Our target was a DUF4325 domain-containing protein from Pasteurellaceae: MTILYVKDFSTTPGARYRHLGKASGEEFRDDVLVPEFEKNKNLIVNLDGVRGYGSSFLDEAFAGLVRLNKFSEDEIKTLVSNIQSTNQSWITELTGYVNDALSAEGSEGK

Our starting design was an 80-residue minibinder: SLEIEVVRMVKKLSRDEAHLYLKYLIDEKGELDTLISVFYKYGNPNSPNYLALKTFIEEVEEPDEEEIAWFIEMLIDVLN

The two are predicted to dock like this:
């Protein structure tokens, strides 16, 4: 069982893209999340121990994962269901972004 | 004033445009203290990110590049 702690990547995960700042959602997604998720589809991501999450970071890291079109909807839903946090609002927010991205991939929101 | 203009621009611009605007103000115009003032005057205390940003401002005296980007994103969240 592998637990990926976002705090080990950054305690200030805020920016969306690499060119906006270090520890961006794009960087986390491409350099950490994708490689680890490819290794283990039961990956557990733990969100605790950071100062807070920029909405842009959450959207790009997790909904951006959907927009890559590398993983099935079922794989994405499993990943999200395995996310751990003592802060439910972070899970609720990122789940919303992921669901929006999944609806957009279906072309007309269902 | 610049403070009112910041609030207006954050509400007007797309999120990514707002980030670049605020980064420009900090990096090129040295206006970090102005943006901290904007937080205290106009930030929504009911925003989920308000306390985290307030604590950051109180604890971090010379934020690095990553922390500045995080500060910008938190400020956008609390002004919207």
């Amino acid at each position: 069982m592998t637990i990926l702690y976002v705090k080990d990547f950054s305690t200030t995960p805020g920016a969306r893209y690499r060119h906006l700042g270090k520890a961006s959602g794009e960087e986390f997604r491409d350099d950490v999340l994708v490689p680890e998720f490819e290794k283990n589809k039961n990956l557990i991501v733990n969100l605790d121990g950071v100062r807070g999450y920029g909405s842009s970071f959450l959207d790009e890291a997790f909904a951006g994962l959907v927009r890559l079109n590398k993983f099935s909807e079922d794989e994405i839903k499993t990943l999200v269901s395995n996310i751990q946090s003592t802060n439910q609002s972070w899970i609720t927010e990122l789940t919303g972004y992921v669901n929006d991205a999944l609806s957009a991939e279906g072309s007309e929101g269902k | 004033s610049l403070e009112i203009e910041v609030v207006r621009m954050v509400k007007k611009l797309s999120r990514d445009e707002a980030h670049l605007y605020l980064k420009y103000l900090i990096d090129e115009k040295g206006e970090l203290d102005t943006l901290i003032s904007v937080f205290y005057k106009y930030g929504n205390p009911n925003s989920p990110n308000y306390l985290a940003l307030k604590t950051f401002i109180e604890e971090v005296e010379e934020p690095d590049e990553e922390e500045i980007a995080w500060f910008i994103e938190m400020l956008i969240d609390v002004l919207n």

The site lay mostly on target loops, one stretch running from Ser10 to Ala23 and another from Arg51 into a helix at Ser55 and Ser56. The binder faced it with helices 2, 4 and 5. Every structure and every verdict on binding here came from computation, not from experiment.

## Round 1: Lys23

We began with glutamine in place of Lys23, a helix 2 residue that only grazed the target's Leu20. This binder was predicted to match the starting design, which we kept. Glutamine was just as peripheral, and a new hydrogen bond from binder His19 to the backbone of target Leu20 brought no evident benefit.

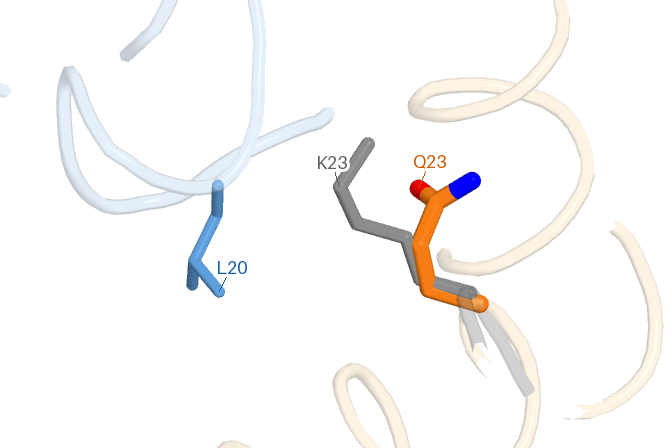
Glutamine (orange) in place of Lys23 (gray), with the target's Leu20 (blue). Throughout, dashed lines are the polar contacts of just the one model drawn; the description keeps to bonds found in a majority of the models.

## Round 2: Glu66

Next came tyrosine in place of Glu66 on helix 5. The glutamate had hydrogen-bonded to the target's Ser10 and Thr12 and rested against its Lys22 and Ala23. The prediction was that tyrosine strengthened binding, and it was carried forward.

The ring kept the packing but gave up those hydrogen bonds. Elsewhere, binder Asp16 traded its salt bridge to target Arg16 for contact with target Tyr17 and Leu20, and binder Glu73 let go of target Gly14 and Ser56. A broad ring may suit the nonpolar parts of lysine and alanine better than a carboxylate does.

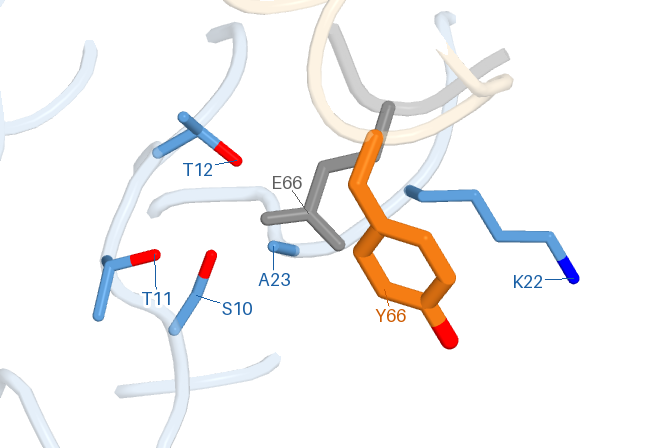
Tyrosine in place of Glu66, with target Ser10, Thr12, Lys22 and Ala23.

## Round 3: Ala52

On helix 4, we tried asparagine in place of Ala52, which just brushed the target's Arg51. The variant's affinity was estimated to be close to that of the best design so far, so alanine stayed. Asparagine hydrogen-bonded to the backbone of target Arg51, and binder Asn49 to that of target Tyr53. Perhaps these bonds only repaid the cost of taking polar groups out of water.

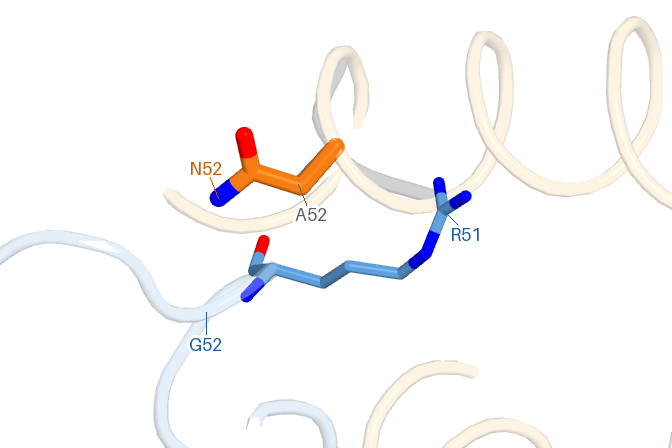
Asparagine in place of Ala52, with target Arg51 and Gly52.

## Round 4: Tyr66

What about phenylalanine in place of Tyr66, the ring lying against the target's Lys22 and Ala23? In silico, affinity was on par with the best design so far, and we kept tyrosine. Phenylalanine met the same residues, suggesting that the ring mattered and the hydroxyl was dispensable.

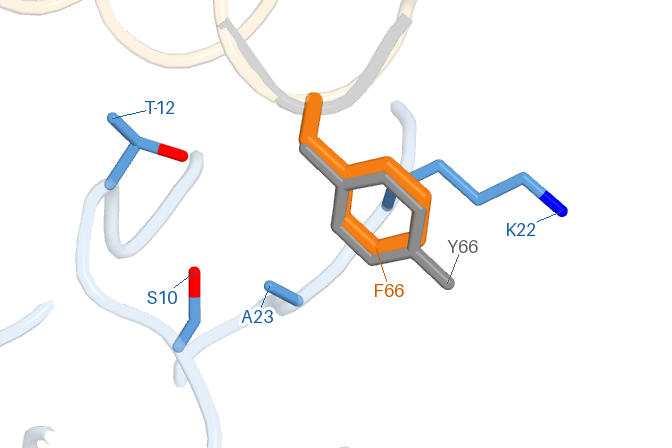
Phenylalanine in place of Tyr66, with target Ser10, Thr12, Lys22 and Ala23.

## Round 5: Trp70

Then came glutamate in place of Trp70 on helix 5. Tryptophan lay against the target's Thr12, Pro13, Arg51 and Gly52, and hydrogen-bonded to that glycine's backbone. This binder was predicted to underperform the best design so far by a wide margin. It could not be placed reliably on the target, probably because glutamate could neither span both loops nor donate the hydrogen bond.

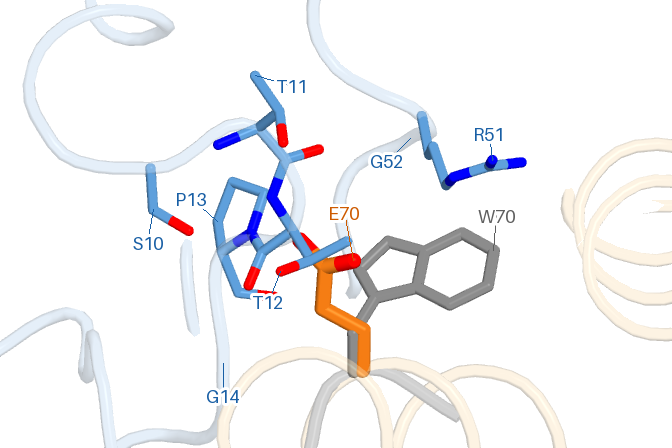
Glutamate in place of Trp70, laid onto the earlier pose, with target Thr12, Pro13, Arg51 and Gly52.

## Round 6: Glu67

On the same helix, we tried tyrosine in place of Glu67, which scarcely reached the target's Thr12. The expectation from modelling was that this greatly weakened binding. Tyrosine settled against that threonine, but binder Trp70 lost its packing against target Gly52. The new ring may have disturbed a more valuable neighbour.

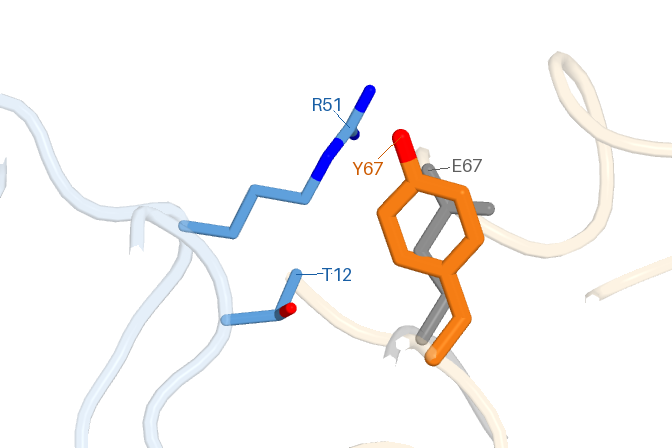
Tyrosine in place of Glu67, with target Thr12 and Arg51.

## Round 7: Met74

Further along helix 5 came phenylalanine in place of Met74, which leaned on the target's Tyr53. Affinity was estimated to be lower than that of the best design so far. The ring reached target Gly52, Tyr53 and Gly54, yet binder Trp70 again lost its packing against that Gly52. I suspect the rigid ring crowded a space that flexible methionine could share.

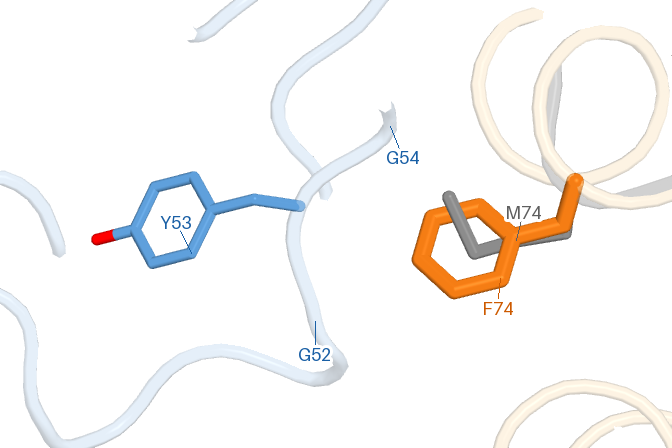
Phenylalanine in place of Met74, with target Gly52, Tyr53 and Gly54.

## Round 8: Asp77

We then had histidine in place of Asp77, a helix 5 residue hydrogen-bonded to the backbone of target Ser55. In silico, affinity declined steeply relative to the best design so far. Histidine merely skimmed target Gly54, Ser55 and Glu93, and binder Arg15 lost its packing against target Ser56. Aspartate is well suited to the exposed backbone amides at the start of a helix, a role histidine probably could not fill.

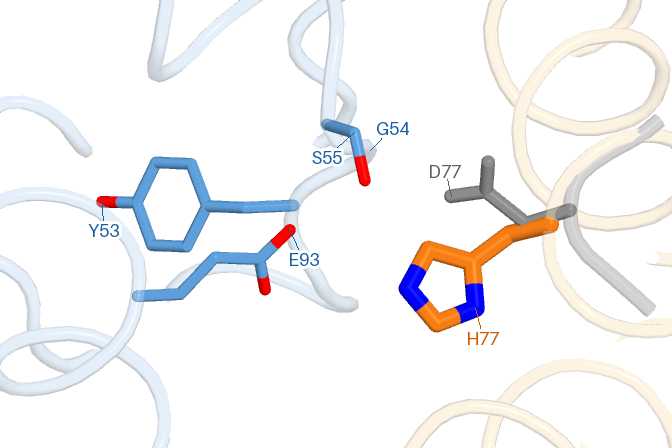
Histidine in place of Asp77, with target Gly54, Ser55 and Glu93.

## Round 9: Glu73

The next substitution was phenylalanine in place of Glu73, which sat on helix 5 against the target's Ala15. This binder was predicted to fall far short of the best design so far. No dependable bound arrangement emerged, so the contacts could not tell us whether added bulk or lost polarity was responsible.

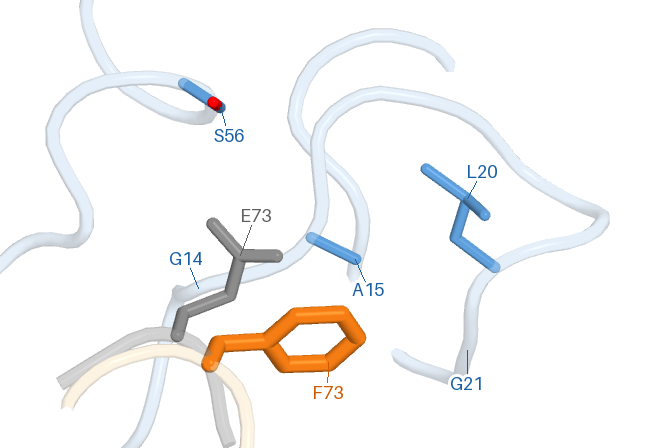
Phenylalanine in place of Glu73, with target Gly14, Ala15, Leu20 and Ser56.

## Round 10: Ala52

Back on helix 4, we tried aspartate in place of Ala52, at the fringe of the target's Arg51. The prediction was for much weaker binding. Aspartate found no lasting partner, the binder shifted, and its Arg15 and Trp70 lost their packing against target Ser56 and Gly52, respectively. Since similarly sized asparagine had been tolerated, the negative charge was the likelier cause.

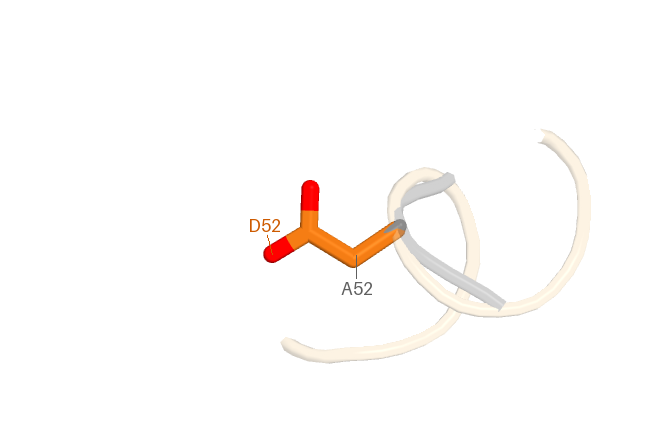
Aspartate in place of Ala52, with the old binder laid onto the new pose and no target residue near enough to draw.

## Round 11: Glu59

Also on helix 4 came aspartate in place of Glu59, which formed a salt bridge with the target's Arg51. Estimated affinity was close to that of the best design so far, and glutamate stayed. The shorter side chain made no consistent contact, so the bridge seemed to be worth little, as is common for charge pairs exposed to water.

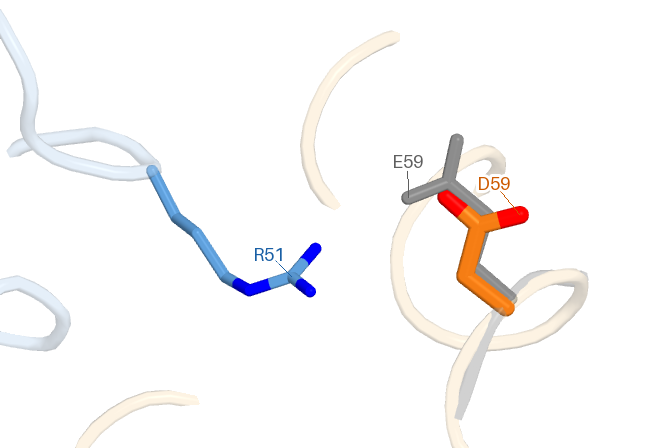
Aspartate in place of Glu59, with target Arg51.

## Round 12: Glu65

On helix 5, we tried leucine in place of Glu65, which both lay against the target's Lys22 and paired with its charge. In silico, affinity was level with the best design so far, so we kept glutamate. Leucine preserved the packing without the salt bridge, suggesting that contact along the lysine was enough.

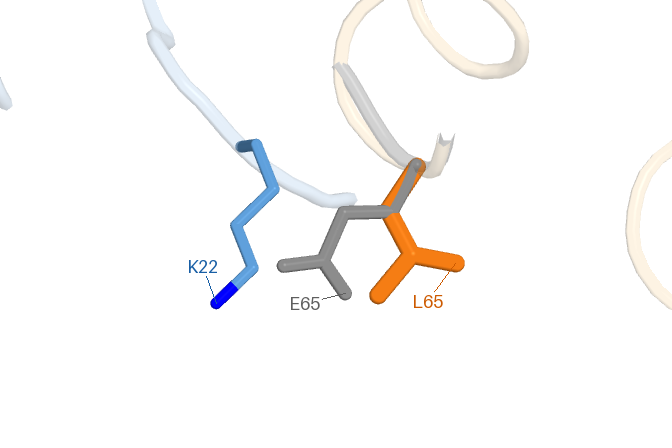
Leucine in place of Glu65, with target Lys22.

## Round 13: Glu73

Then came tyrosine in place of Glu73, the residue beside the target's Ala15. This binder was predicted to trail the best design so far badly. As with phenylalanine, its position on the target was uncertain. Adding a hydroxyl was no remedy, which suggested either too little room for a ring or a need for the carboxylate.

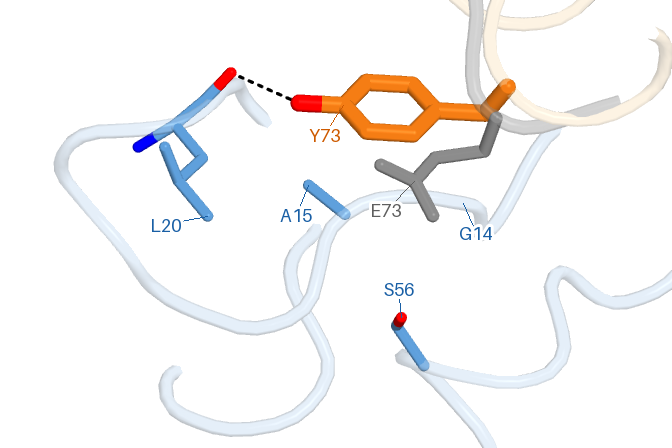
Tyrosine in place of Glu73, with target Gly14, Ala15, Leu20 and Ser56.

## Round 14: Asn49

Next was arginine in place of Asn49, a helix 4 residue in faint contact with the target's Tyr53. Modelling suggested that this strengthened binding, and Arg49 joined Tyr66 in the best design so far.

Arginine hydrogen-bonded to the backbone of target Tyr53, lay along the target's Gly54, Ser55 and Trp90, and formed a salt bridge with its Glu93. Binder Arg15 also gained a hydrogen bond to target Ser55, and binder Met74 met target Gly52. Arginine's length probably let it cover surface beyond asparagine's reach while delivering a complementary charge.

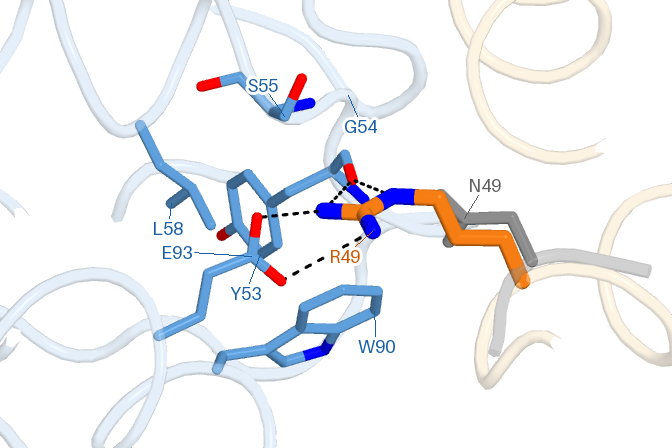
Arginine in place of Asn49, with target Tyr53, Gly54, Ser55, Trp90 and Glu93.

## Round 15: Arg15

On helix 2, we tried alanine in place of Arg15, which hydrogen-bonded to the target's Ser55 and Ser56 and pressed against the latter. Affinity was estimated to be near that of the best design so far, and arginine stayed. Alanine hardly reached target Ser56, but binder Asp16 regained its salt bridge to target Arg16. Either that compensated, or the lost bonds had contributed little.

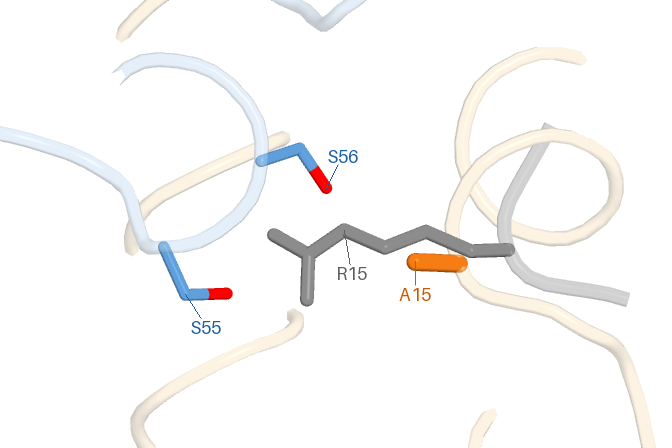
Alanine in place of Arg15, with target Ser55 and Ser56.

## Round 16: Glu59

With Arg49 now in the binder, we revisited aspartate in place of Glu59, still the salt-bridge partner of target Arg51. In silico, affinity was on par with the best design so far, which remained unchanged. Aspartate only grazed the target arginine, so once more the bridge looked optional.

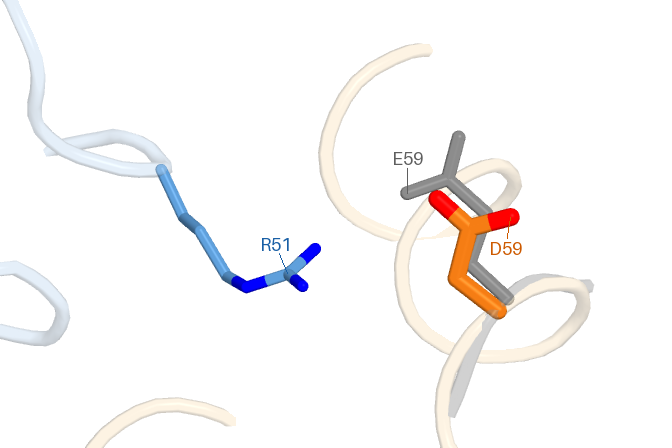
Aspartate in place of Glu59, beside target Arg51.

## Round 17: Leu20

Then came methionine in place of Leu20 on the binder's helix 2, which rested against the target's own Leu20. This binder was predicted to match the best design so far, and leucine stayed. Methionine kept the contact, so either greasy side chain seemed to serve.

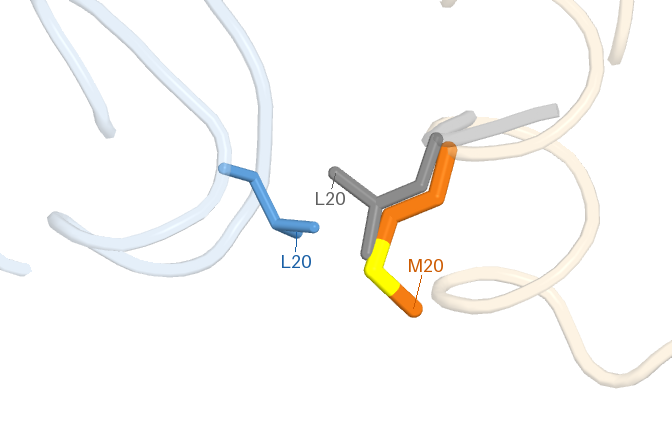
Methionine in place of binder Leu20, with target Leu20.

## Round 18: Trp70

We next tried lysine in place of Trp70, which still spanned the target's Thr12, Pro13, Arg51 and Gly52 and bonded to the glycine's backbone. The prediction was that lysine severely weakened binding. As with glutamate, no trustworthy complex emerged. With both charges faring so poorly, the loss of the broad indole ring was the likely common cause.

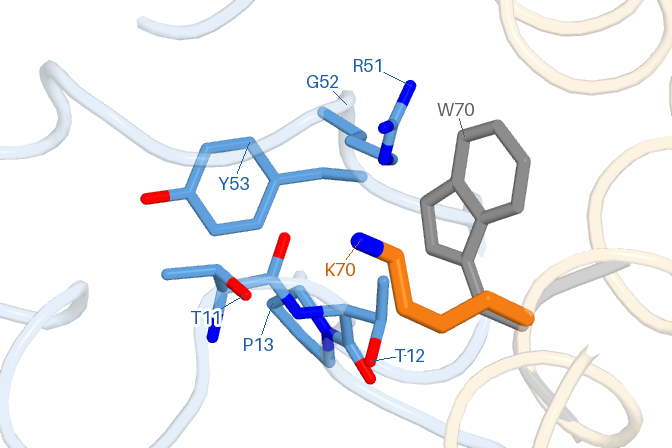
Lysine in place of Trp70, laid onto the earlier pose, with target Thr12, Pro13, Arg51 and Gly52.

## Round 19: Ala69

Next door came leucine in place of Ala69, which lightly touched the target's Gly14 and Lys22. Affinity was estimated to be similar to that of the best design so far, so alanine stayed. Leucine nestled against target Gly21 and Lys22, while binder Arg15 lost its hydrogen bond to target Ser56 and binder His19 left target Ala15. The gains and losses may have cancelled.

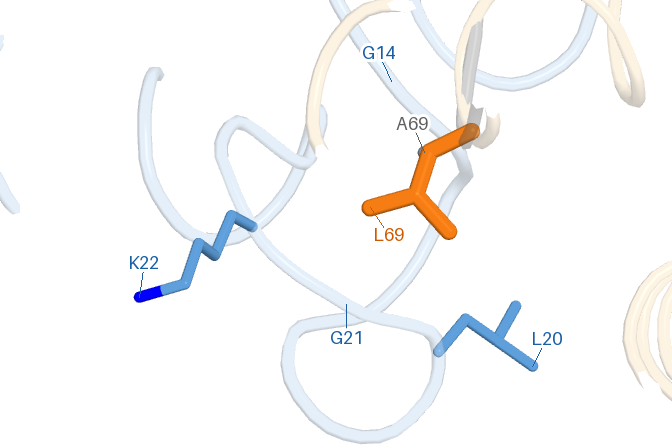
Leucine in place of Ala69, with target Gly14, Gly21 and Lys22.

## What the target wanted

The overall best design carried tyrosine in place of Glu66 and arginine in place of Asn49: SLEIEVVRMVKKLSRDEAHLYLKYLIDEKGELDTLISVFYKYGNPNSPRYLALKTFIEEVEEPDEYEIAWFIEMLIDVLN

It was predicted to bind far better than the starting design, and its interface was modelled with confidence.

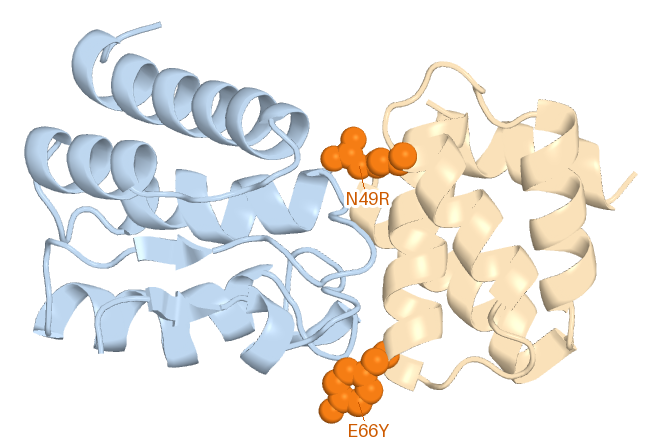
The whole final complex, with the target pale blue, the binder pale orange and the side chains that differ from the start as orange spheres.

So what did the predictions favor? On the binder's helix 5, they favored tryptophan at 70 to span the target's loops, an aromatic ring at 66 against target Lys22 and Ala23, and aspartate at 77 to hydrogen-bond with target Ser55. Glutamate at 73 and flexible methionine at 74 were preferred to the rings tried there. On helix 4, they favored a long, positive arginine at 49, reaching to target Trp90 and Glu93.

Binder positions 15, 20, 23, 59, 65 and 69 tolerated the substitutions tried, and extra contacts alone did not ensure a gain. The predictions argued against a charged replacement for the binder's Trp70, histidine at 77, a negative charge at 52, and aromatic rings at 67, 73 or 74. They favored a binder that extended its reach while leaving its tryptophan seated against the target's Gly52.